Researcher: The surface this nanobody covers on ribosomal protein S14 from Burkholderiaceae includes a short helix and nearby strands and loops.

The target is: MNIRVLERLSDSTLALSWHDPTSFNYSEQVWSLCTARKRGTCALSGQAIRRGQPVYRPRRVGSSVPLNSGAMILALALTPCEEEAAVASD

The starting binder is: QVQLQESGGGLVQAGGSLRLSCAASGRIDSINSMGWFRQAPGTEREFVAAIHWRYGPKYYADSVKGRFTISIDKAKNTVYLQMNSLKPEDTAVYYCAAYEVRGYHNYKEYWGQGTQVTVSS

Structure prediction before any mutation:
């Protein structure tokens, strides 16, 4: 499983790649900021997610439901500028 | 290890203000973000506010937006929660939390012991 933040699109949206070598891939997928409605596990860091925490989730495109629609990433687990800088310096 | 010490709680009348402080000590260089949670008797601990340490994006629970402000003093390794227009439903033990994200599947979570905030009518 490999997840990479590609770009911050706005204050509340980002693009990332989702690569699962055993099932499915998204080379670029838009995720939107929202409030966690239930407990979970951060797909990026493995941290516990509590209700009410700010999270990113895959955005629906039209009537299409993403295969990873249940996934969440804690907003606080991301450092968009730091991740962009690290990618640029590699 | 990271140690967190909350202070600034107390008794205040509805409509009043309090400022909570959370001082971080120990190996704090790797902390990515800090925030506040609260727990009233008979309820689950709920998110209040959080801030990215380096870049400053701030997040608030809907119930406190416009009334509470989170801020950092990096020189003192301290996060603050300014609570204005307090309501009786804000009564809770407020916990400071700090998060260290070292990468994929590698994180640490630290908690203070909590500080009581009581808002009377």
């Amino acid at each position: 499983m490999n997840i990479r933040v590609l770009e911050r699109l706005s204050d509340s949206t980002l693009a990332l790649s989702w690569h699962d070598p055993t099932s499915f891939n998204y080379s670029e997928q838009v995720w939107s900021l929202c409030t966690a409605r239930k407990r979970g596990t951060c797909a990026l860091s493995g941290q516990a997610i509590r209700r009410g925490q700010p999270v990113y989730r895959p955005r629906r495109v039209g009537s299409s439901v993403p295969l990873n629609s249940g996934a969440m990433i804690l907003a606080l687990a991301l450092t968009p500028c730091e991740e962009e800088a690290a990618v640029a310096s590699d | 290890q990271v140690q967190l010490q909350e202070s600034g709680g107390g008794l205040v009348q509805a409509g009043g203000s309090l400022r909570l402080s959370c001082a971080a000590s120990g190996r704090i260089d790797s902390i990515n973000s800090m925030g506040w949670f609260r727990q009233a008797p008979g309820t689950e601990r709920e998110f209040v506010a959080a801030i990215h340490w380096r870049y400053g994006p701030k997040y608030y629970a809907d119930s406190v937006k416009g009334r509470f402000t989170i801020s950092i003093d990096k020189a003192k390794n301290t996060v603050y929660l300014q609570m204005n227009s307090l309501k009786p439903e804000d009564t809770a033990v407020y916990y400071c939390a700090a998060y260290e994200v070292r990468g994929y599947h590698n994180y640490k979570e630290y908690w203070g012991q909590g500080t009581q905030v009581t808002v009377s009518s």

Modeller: Numbering is sequential along each chain, not an antibody scheme. Every structure and binding outcome here is computed, not measured. Initially, the binder's CDR1 and CDR2 meet the helix around target L76, while CDR3 reaches target G46, Q47 and A77. Each step makes swaps in the template, the best binder so far, and is compared with it.

Researcher: What happens with R54I/Y59R/Y104K?

Modeller: It ranks far lower, with no reliable placement on the target. Y59 in CDR2 lies against target L33, P54, A75 and L76, a nonpolar patch that probably suits arginine poorly. The other replaced residues make little contact, though they may share the blame.

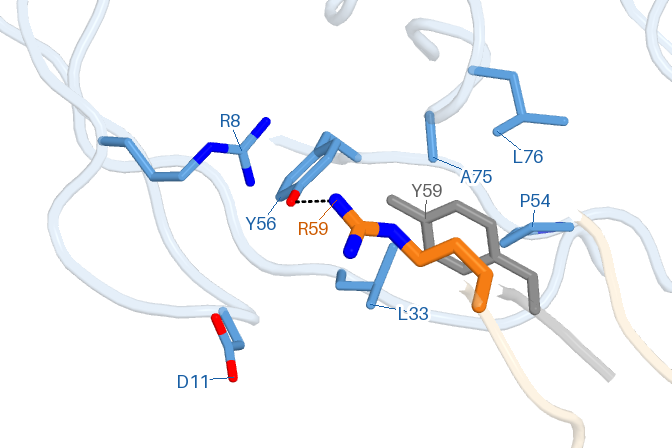
Y59R near target L33, P54, A75 and L76, with the old side chain gray, the new one orange and target residues blue. Only one of the repeated predictions is pictured each time, with dashes for its possible hydrogen bonds; the text follows the consensus of the predictions, so the two can differ.

Researcher: And V101S/H105G, in CDR3?

Modeller: Predicted binding is essentially unchanged, so the template stays. V101's contact with target A77 and H105's slight touch on target L44 and S45 disappear, perhaps offset by binder Y99 meeting target Q47.

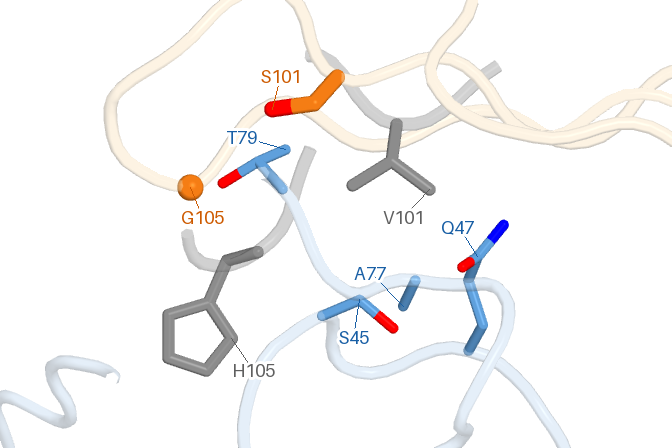
H105G and V101S near target S45, Q47, A77 and T79.

Researcher: What about Y59S/Y107N?

Modeller: Predicted affinity is lower, and the pose is uncertain. Small polar side chains probably cannot replace Y59's ring on its nonpolar patch, or Y107's against target G46 and Q47.

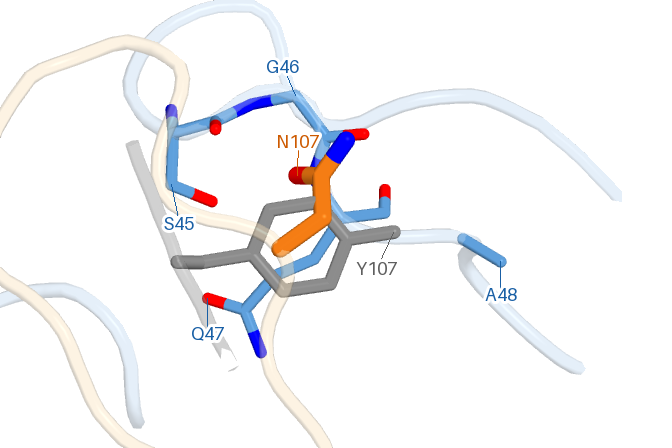
Y107N, laid onto the earlier design's pose, near target S45, G46, Q47 and A48.

Researcher: How does S33W/Y107Q fare?

Modeller: It ranks lower, without a dependable pose. Tryptophan may be too bulky where S33 in CDR1 meets target L76, and glutamine lacks Y107's flat ring.

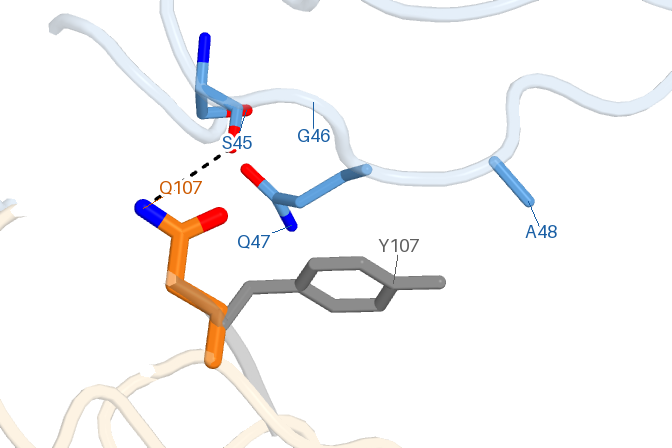
Y107Q near target S45, G46, Q47 and A48.

Researcher: Next is A50D/R54Y, in CDR2.

Modeller: Predicted binding weakens, and the placement is unresolved. R54 has no lasting contact to lose, but A50 touches target L76, and burying a charge against leucine is likely costly.

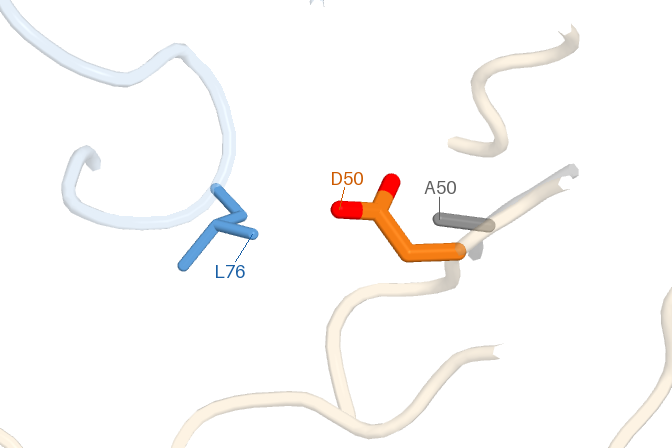
A50D near target L76.

Researcher: What does W53R/Y55Q do?

Modeller: It ranks higher and becomes the template. Position 53 stays off the target, and Q55 grazes target P80 where tyrosine met target T79. Binder P57 and Y104 gain contacts with target D11 and S45 respectively, so the benefit may be indirect.

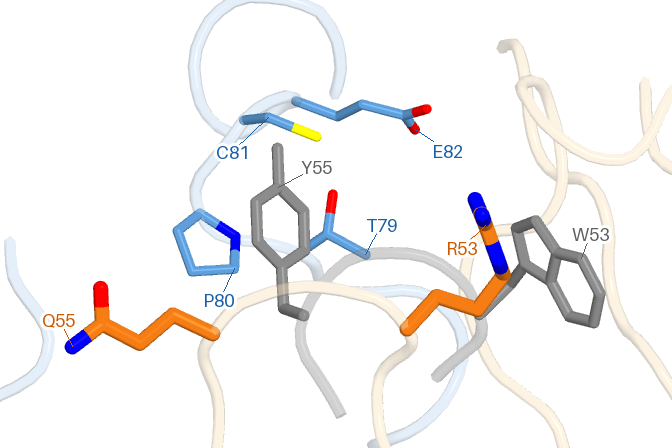
Y55Q and W53R near target T79, P80, C81 and E82.

Researcher: And S33L/Y99W?

Modeller: Predicted affinity drops. Both positions still touch target L76, but leucine cannot make the hydrogen bond that S33 offers its backbone in this template. Binder A50 and Y59 also lose L76, suggesting that the added bulk crowds the site.

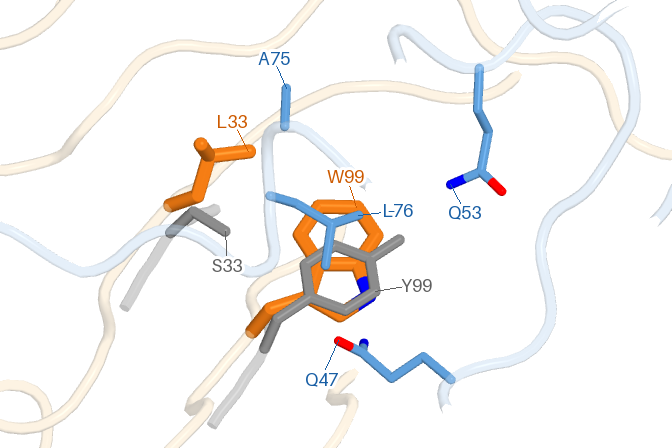
Y99W and S33L near target Q47, Q53, A75 and L76.

Researcher: What about removing CDR3 hydroxyls with Y99F/Y104F/Y107F?

Modeller: That ranks lower. F99 keeps target L76, F104 trades target S45, G46 and D90 for L44, and F107 trades target G46 for A77. Binder S33 and V101 lose contacts too, so the hydroxyls may help seat the loops.

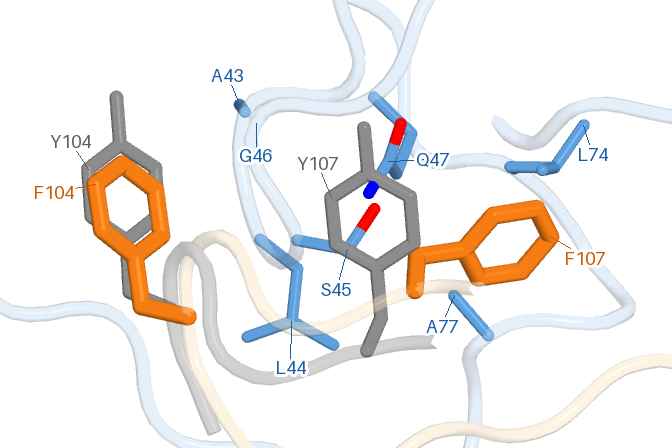
Y104F and Y107F near target L44, S45, G46, Q47 and A77.

Researcher: How about Y59F/E109G?

Modeller: Predicted binding is much weaker. F59 keeps the tyrosine's nonpolar contacts, and E109 in CDR3 only brushes target Q47, so the local changes hardly explain it. Elsewhere, S33 loses its hydrogen bond and P57 leaves target R8 and D11.

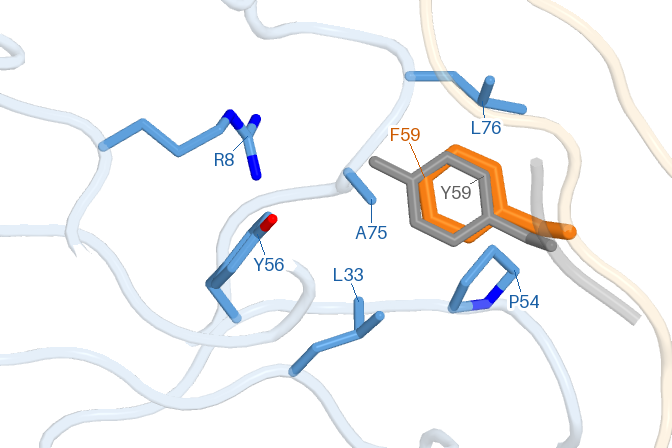
Y59F near target R8, L33, P54, Y56, A75 and L76.

Researcher: Where does P57Y/Y99L land?

Modeller: It ranks higher, and both swaps carry forward. Y57 in CDR2 hydrogen-bonds to target R8, which proline's side chain cannot do, and reaches target P80, though it leaves D11. L99 extends the contact from target L76 to Q47 and A77, perhaps fitting better than a ring. Either swap could drive the gain.

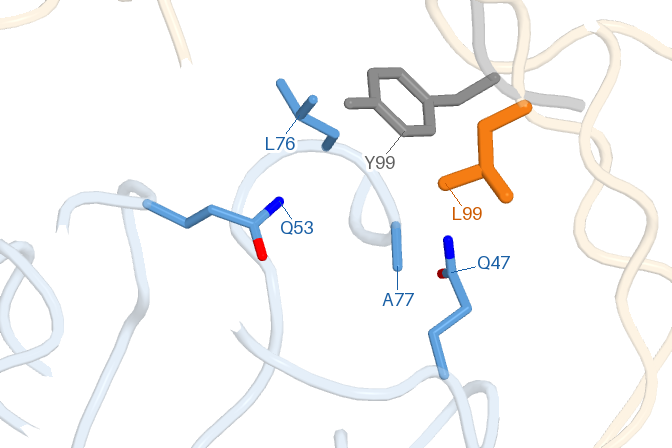
Y99L near target Q47, Q53, L76 and A77.

Researcher: And Y57S/L99A/Y104K?

Modeller: Predicted affinity falls sharply, and the pose shifts. S57 loses target R8 and P80, while A99 only skims target Q47. K104 gains a hydrogen bond to the backbone of target M1, apparently too little to compensate for the shortened side chains.

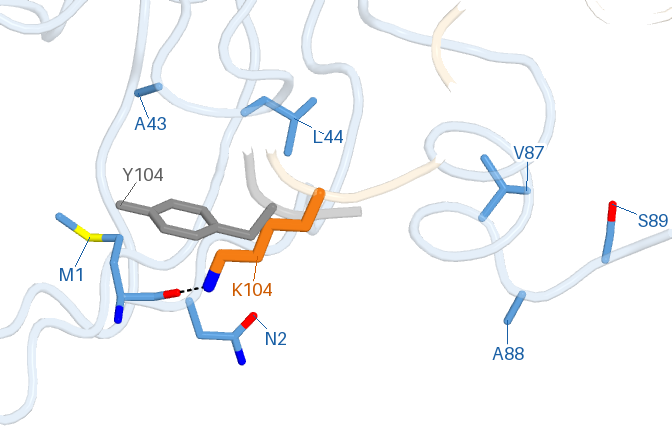
Y104K near target M1, N2, A43 and L44.

Researcher: What comes of S33D/R102Q?

Modeller: A far lower rank. Position 102 in CDR3 is off the target either way. D33 still touches target L76 but loses the backbone hydrogen bond, probably because a charged aspartate cannot donate one as serine does.

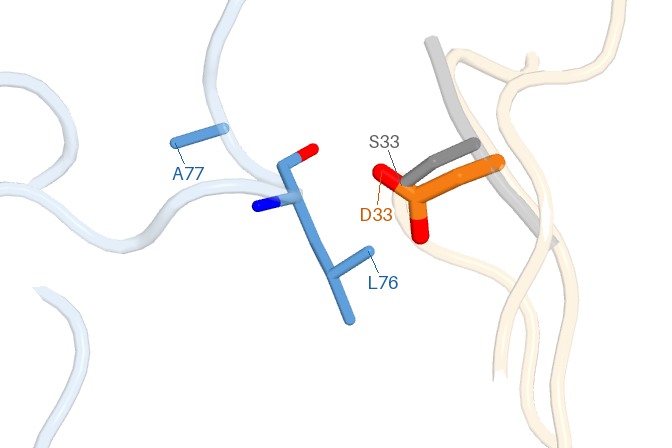
S33D near target L76 and A77.

Researcher: Next comes H52L/E100V.

Modeller: Predicted binding is stronger, making this the template. In CDR2, L52 gives up histidine's hydrogen bonds to the backbone of target A75 and L78 and rests against target L76 and L78, plausibly a good match of leucines. The pose shifts, and binder Y59 gains a hydrogen bond to target Y56. Position 100 stays out of contact but could affect CDR3's shape.

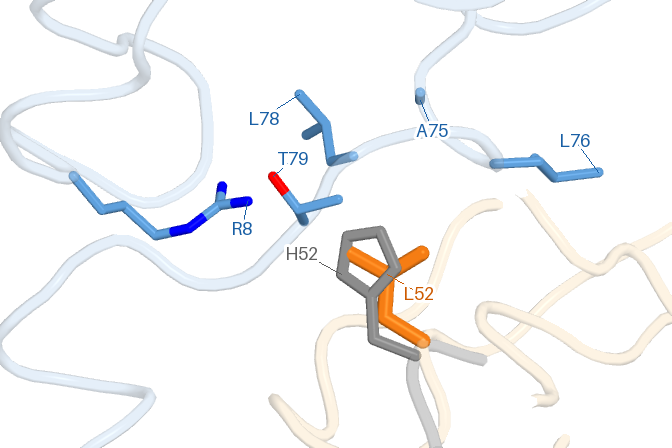
H52L near target A75, L76, L78 and T79.

Researcher: How does Q55I/L99T/Y107H compare?

Modeller: It ranks lower. I55 reaches target P80 and E84 but lacks Q55's hydrogen bond to the backbone of target L78. The smaller T99 loses target A77 and only grazes Q47 and L76, while H107 keeps target Q47. New hydrogen bonds elsewhere apparently do not cover the losses.

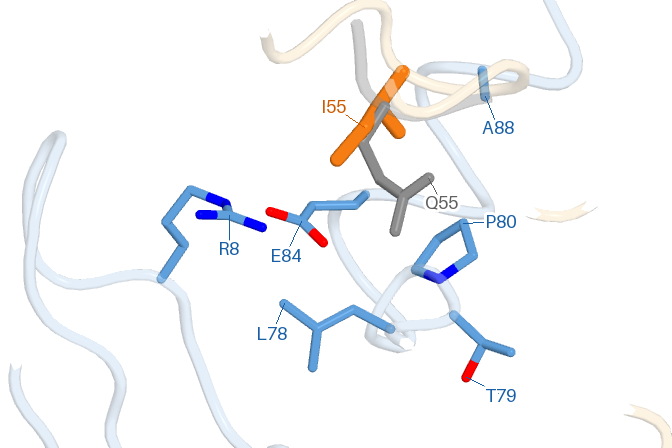
Q55I near target L78, T79, P80 and E84.

Researcher: What about D29L/K58T/K108Q?

Modeller: Predicted affinity rises, and these swaps join the template. None of the old residues has a lasting contact, but L29 in CDR1 now touches target D90, while T58 and Q108 stay clear. Binder R53 and R54 form salt bridges with D90, perhaps helped by removing a repelling negative charge. Binder N32 also hydrogen-bonds to the backbone of target L78.

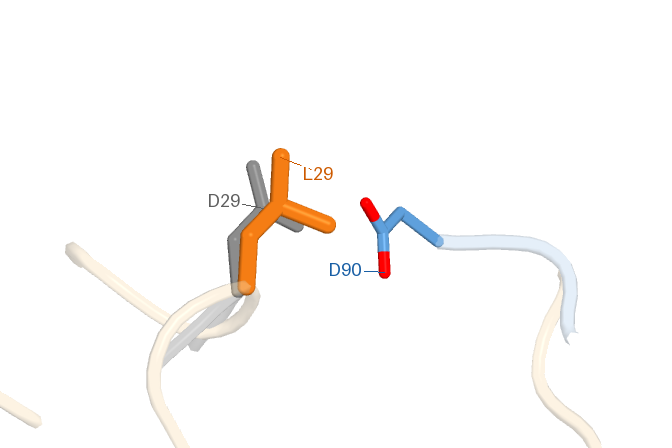
D29L near target D90.

Researcher: And L52I/Q55Y/Y104P?

Modeller: It ranks much lower. I52 keeps target L76 but loses L78, Y55 trades target E84 for a hydrogen bond with E83, and P104 loses a faint contact. The pose shifts, breaking the hydrogen bonds from binder Y57 to target R8 and binder Y59 to target Y56. Isoleucine's different branching or proline's rigidity could be responsible.

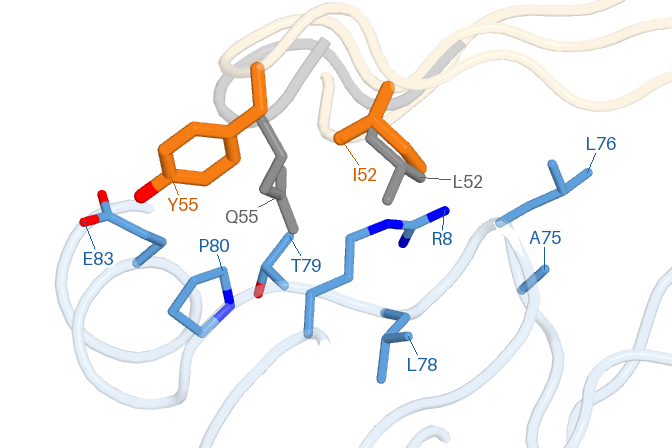
Q55Y and L52I near target L76, L78, P80 and E83.

Researcher: What does Y59I/N106H do?

Modeller: Predicted binding weakens greatly. Y59 hydrogen-bonds to target R8 and Y56 and covers L33, P54 and A75, whereas isoleucine retains only P54. Position 106 just brushes target S45 either way, so losing the tyrosine is the likelier cause.

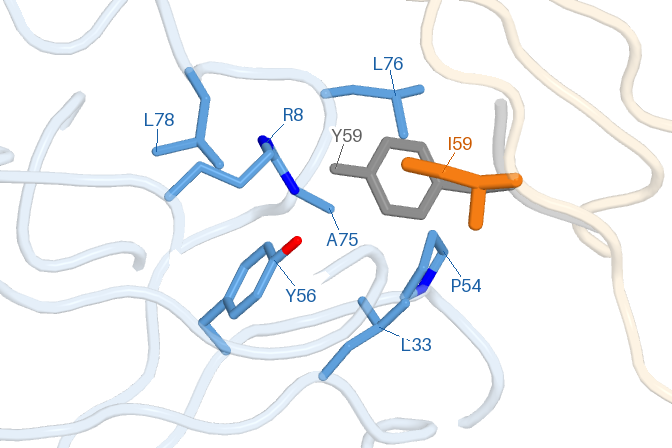
Y59I near target R8, L33, P54, Y56 and A75.

Researcher: And R53D/Y59I/E109D?

Modeller: Predicted affinity is far lower. I59 again touches only target P54. D53 loses the salt bridge to target D90, which it would be expected to repel, and the shorter D109 loses the hydrogen bond to target Q47. All three could contribute.

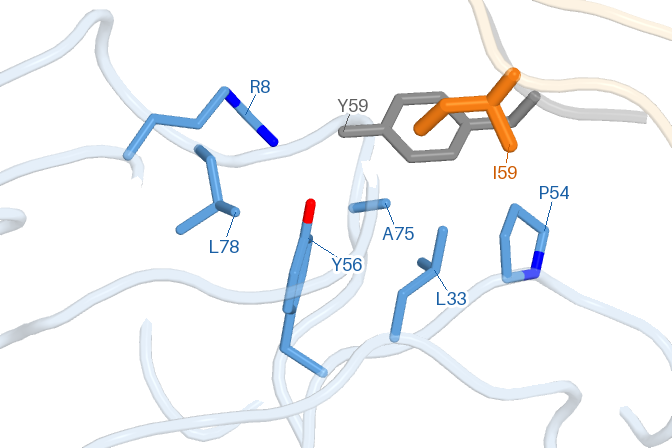
Y59I near target R8, L33, P54, Y56 and A75.

Researcher: Which design is best overall?

Modeller: The one carrying D29L/H52L/W53R/Y55Q/P57Y/K58T/Y99L/E100V/K108Q. It ranks far higher than the start, with a confidently predicted interface.

Its sequence is: QVQLQESGGGLVQAGGSLRLSCAASGRILSINSMGWFRQAPGTEREFVAAILRRQGYTYYADSVKGRFTISIDKAKNTVYLQMNSLKPEDTAVYYCAALVVRGYHNYQEYWGQGTQVTVSS

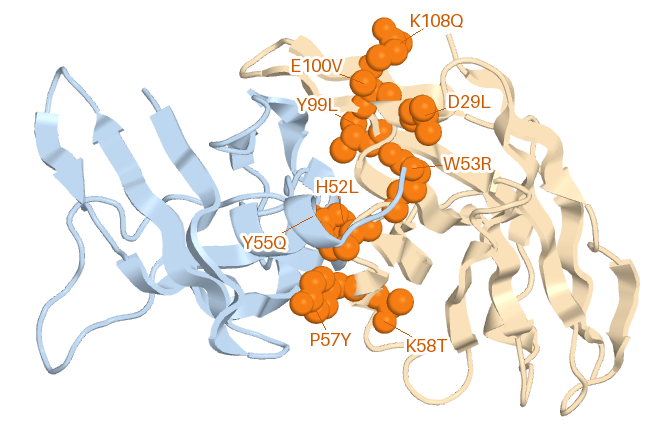
The final complex, with the target pale blue, the binder pale orange and side chains that differ from the start as orange spheres.

Researcher: So what does this target want from a binder?

Modeller: The predictions favor a close, mostly nonpolar fit around target L76, made by binder F47, A50, L52 and L99, with a small hydrogen-bond donor, S33, at its backbone. They favor tyrosines at binder positions 57 and 59, whose rings add surface while their hydroxyls can bond to target R8 and, from 59, Y56. Another tyrosine at 107 covers target S45 to Q47. At the rim, they favor binder Q55 beside target P80, E109 at target Q47, and arginines at 53 and 54 facing target D90, with an uncharged residue at 29.

Since the swaps come in groups, each preference is an inference. The predictions argue against bulk or negative charge at binder position 33, acids at 50 or 53, either a ring or a small side chain in place of L99, and replacing Y57, Y59 or Y107.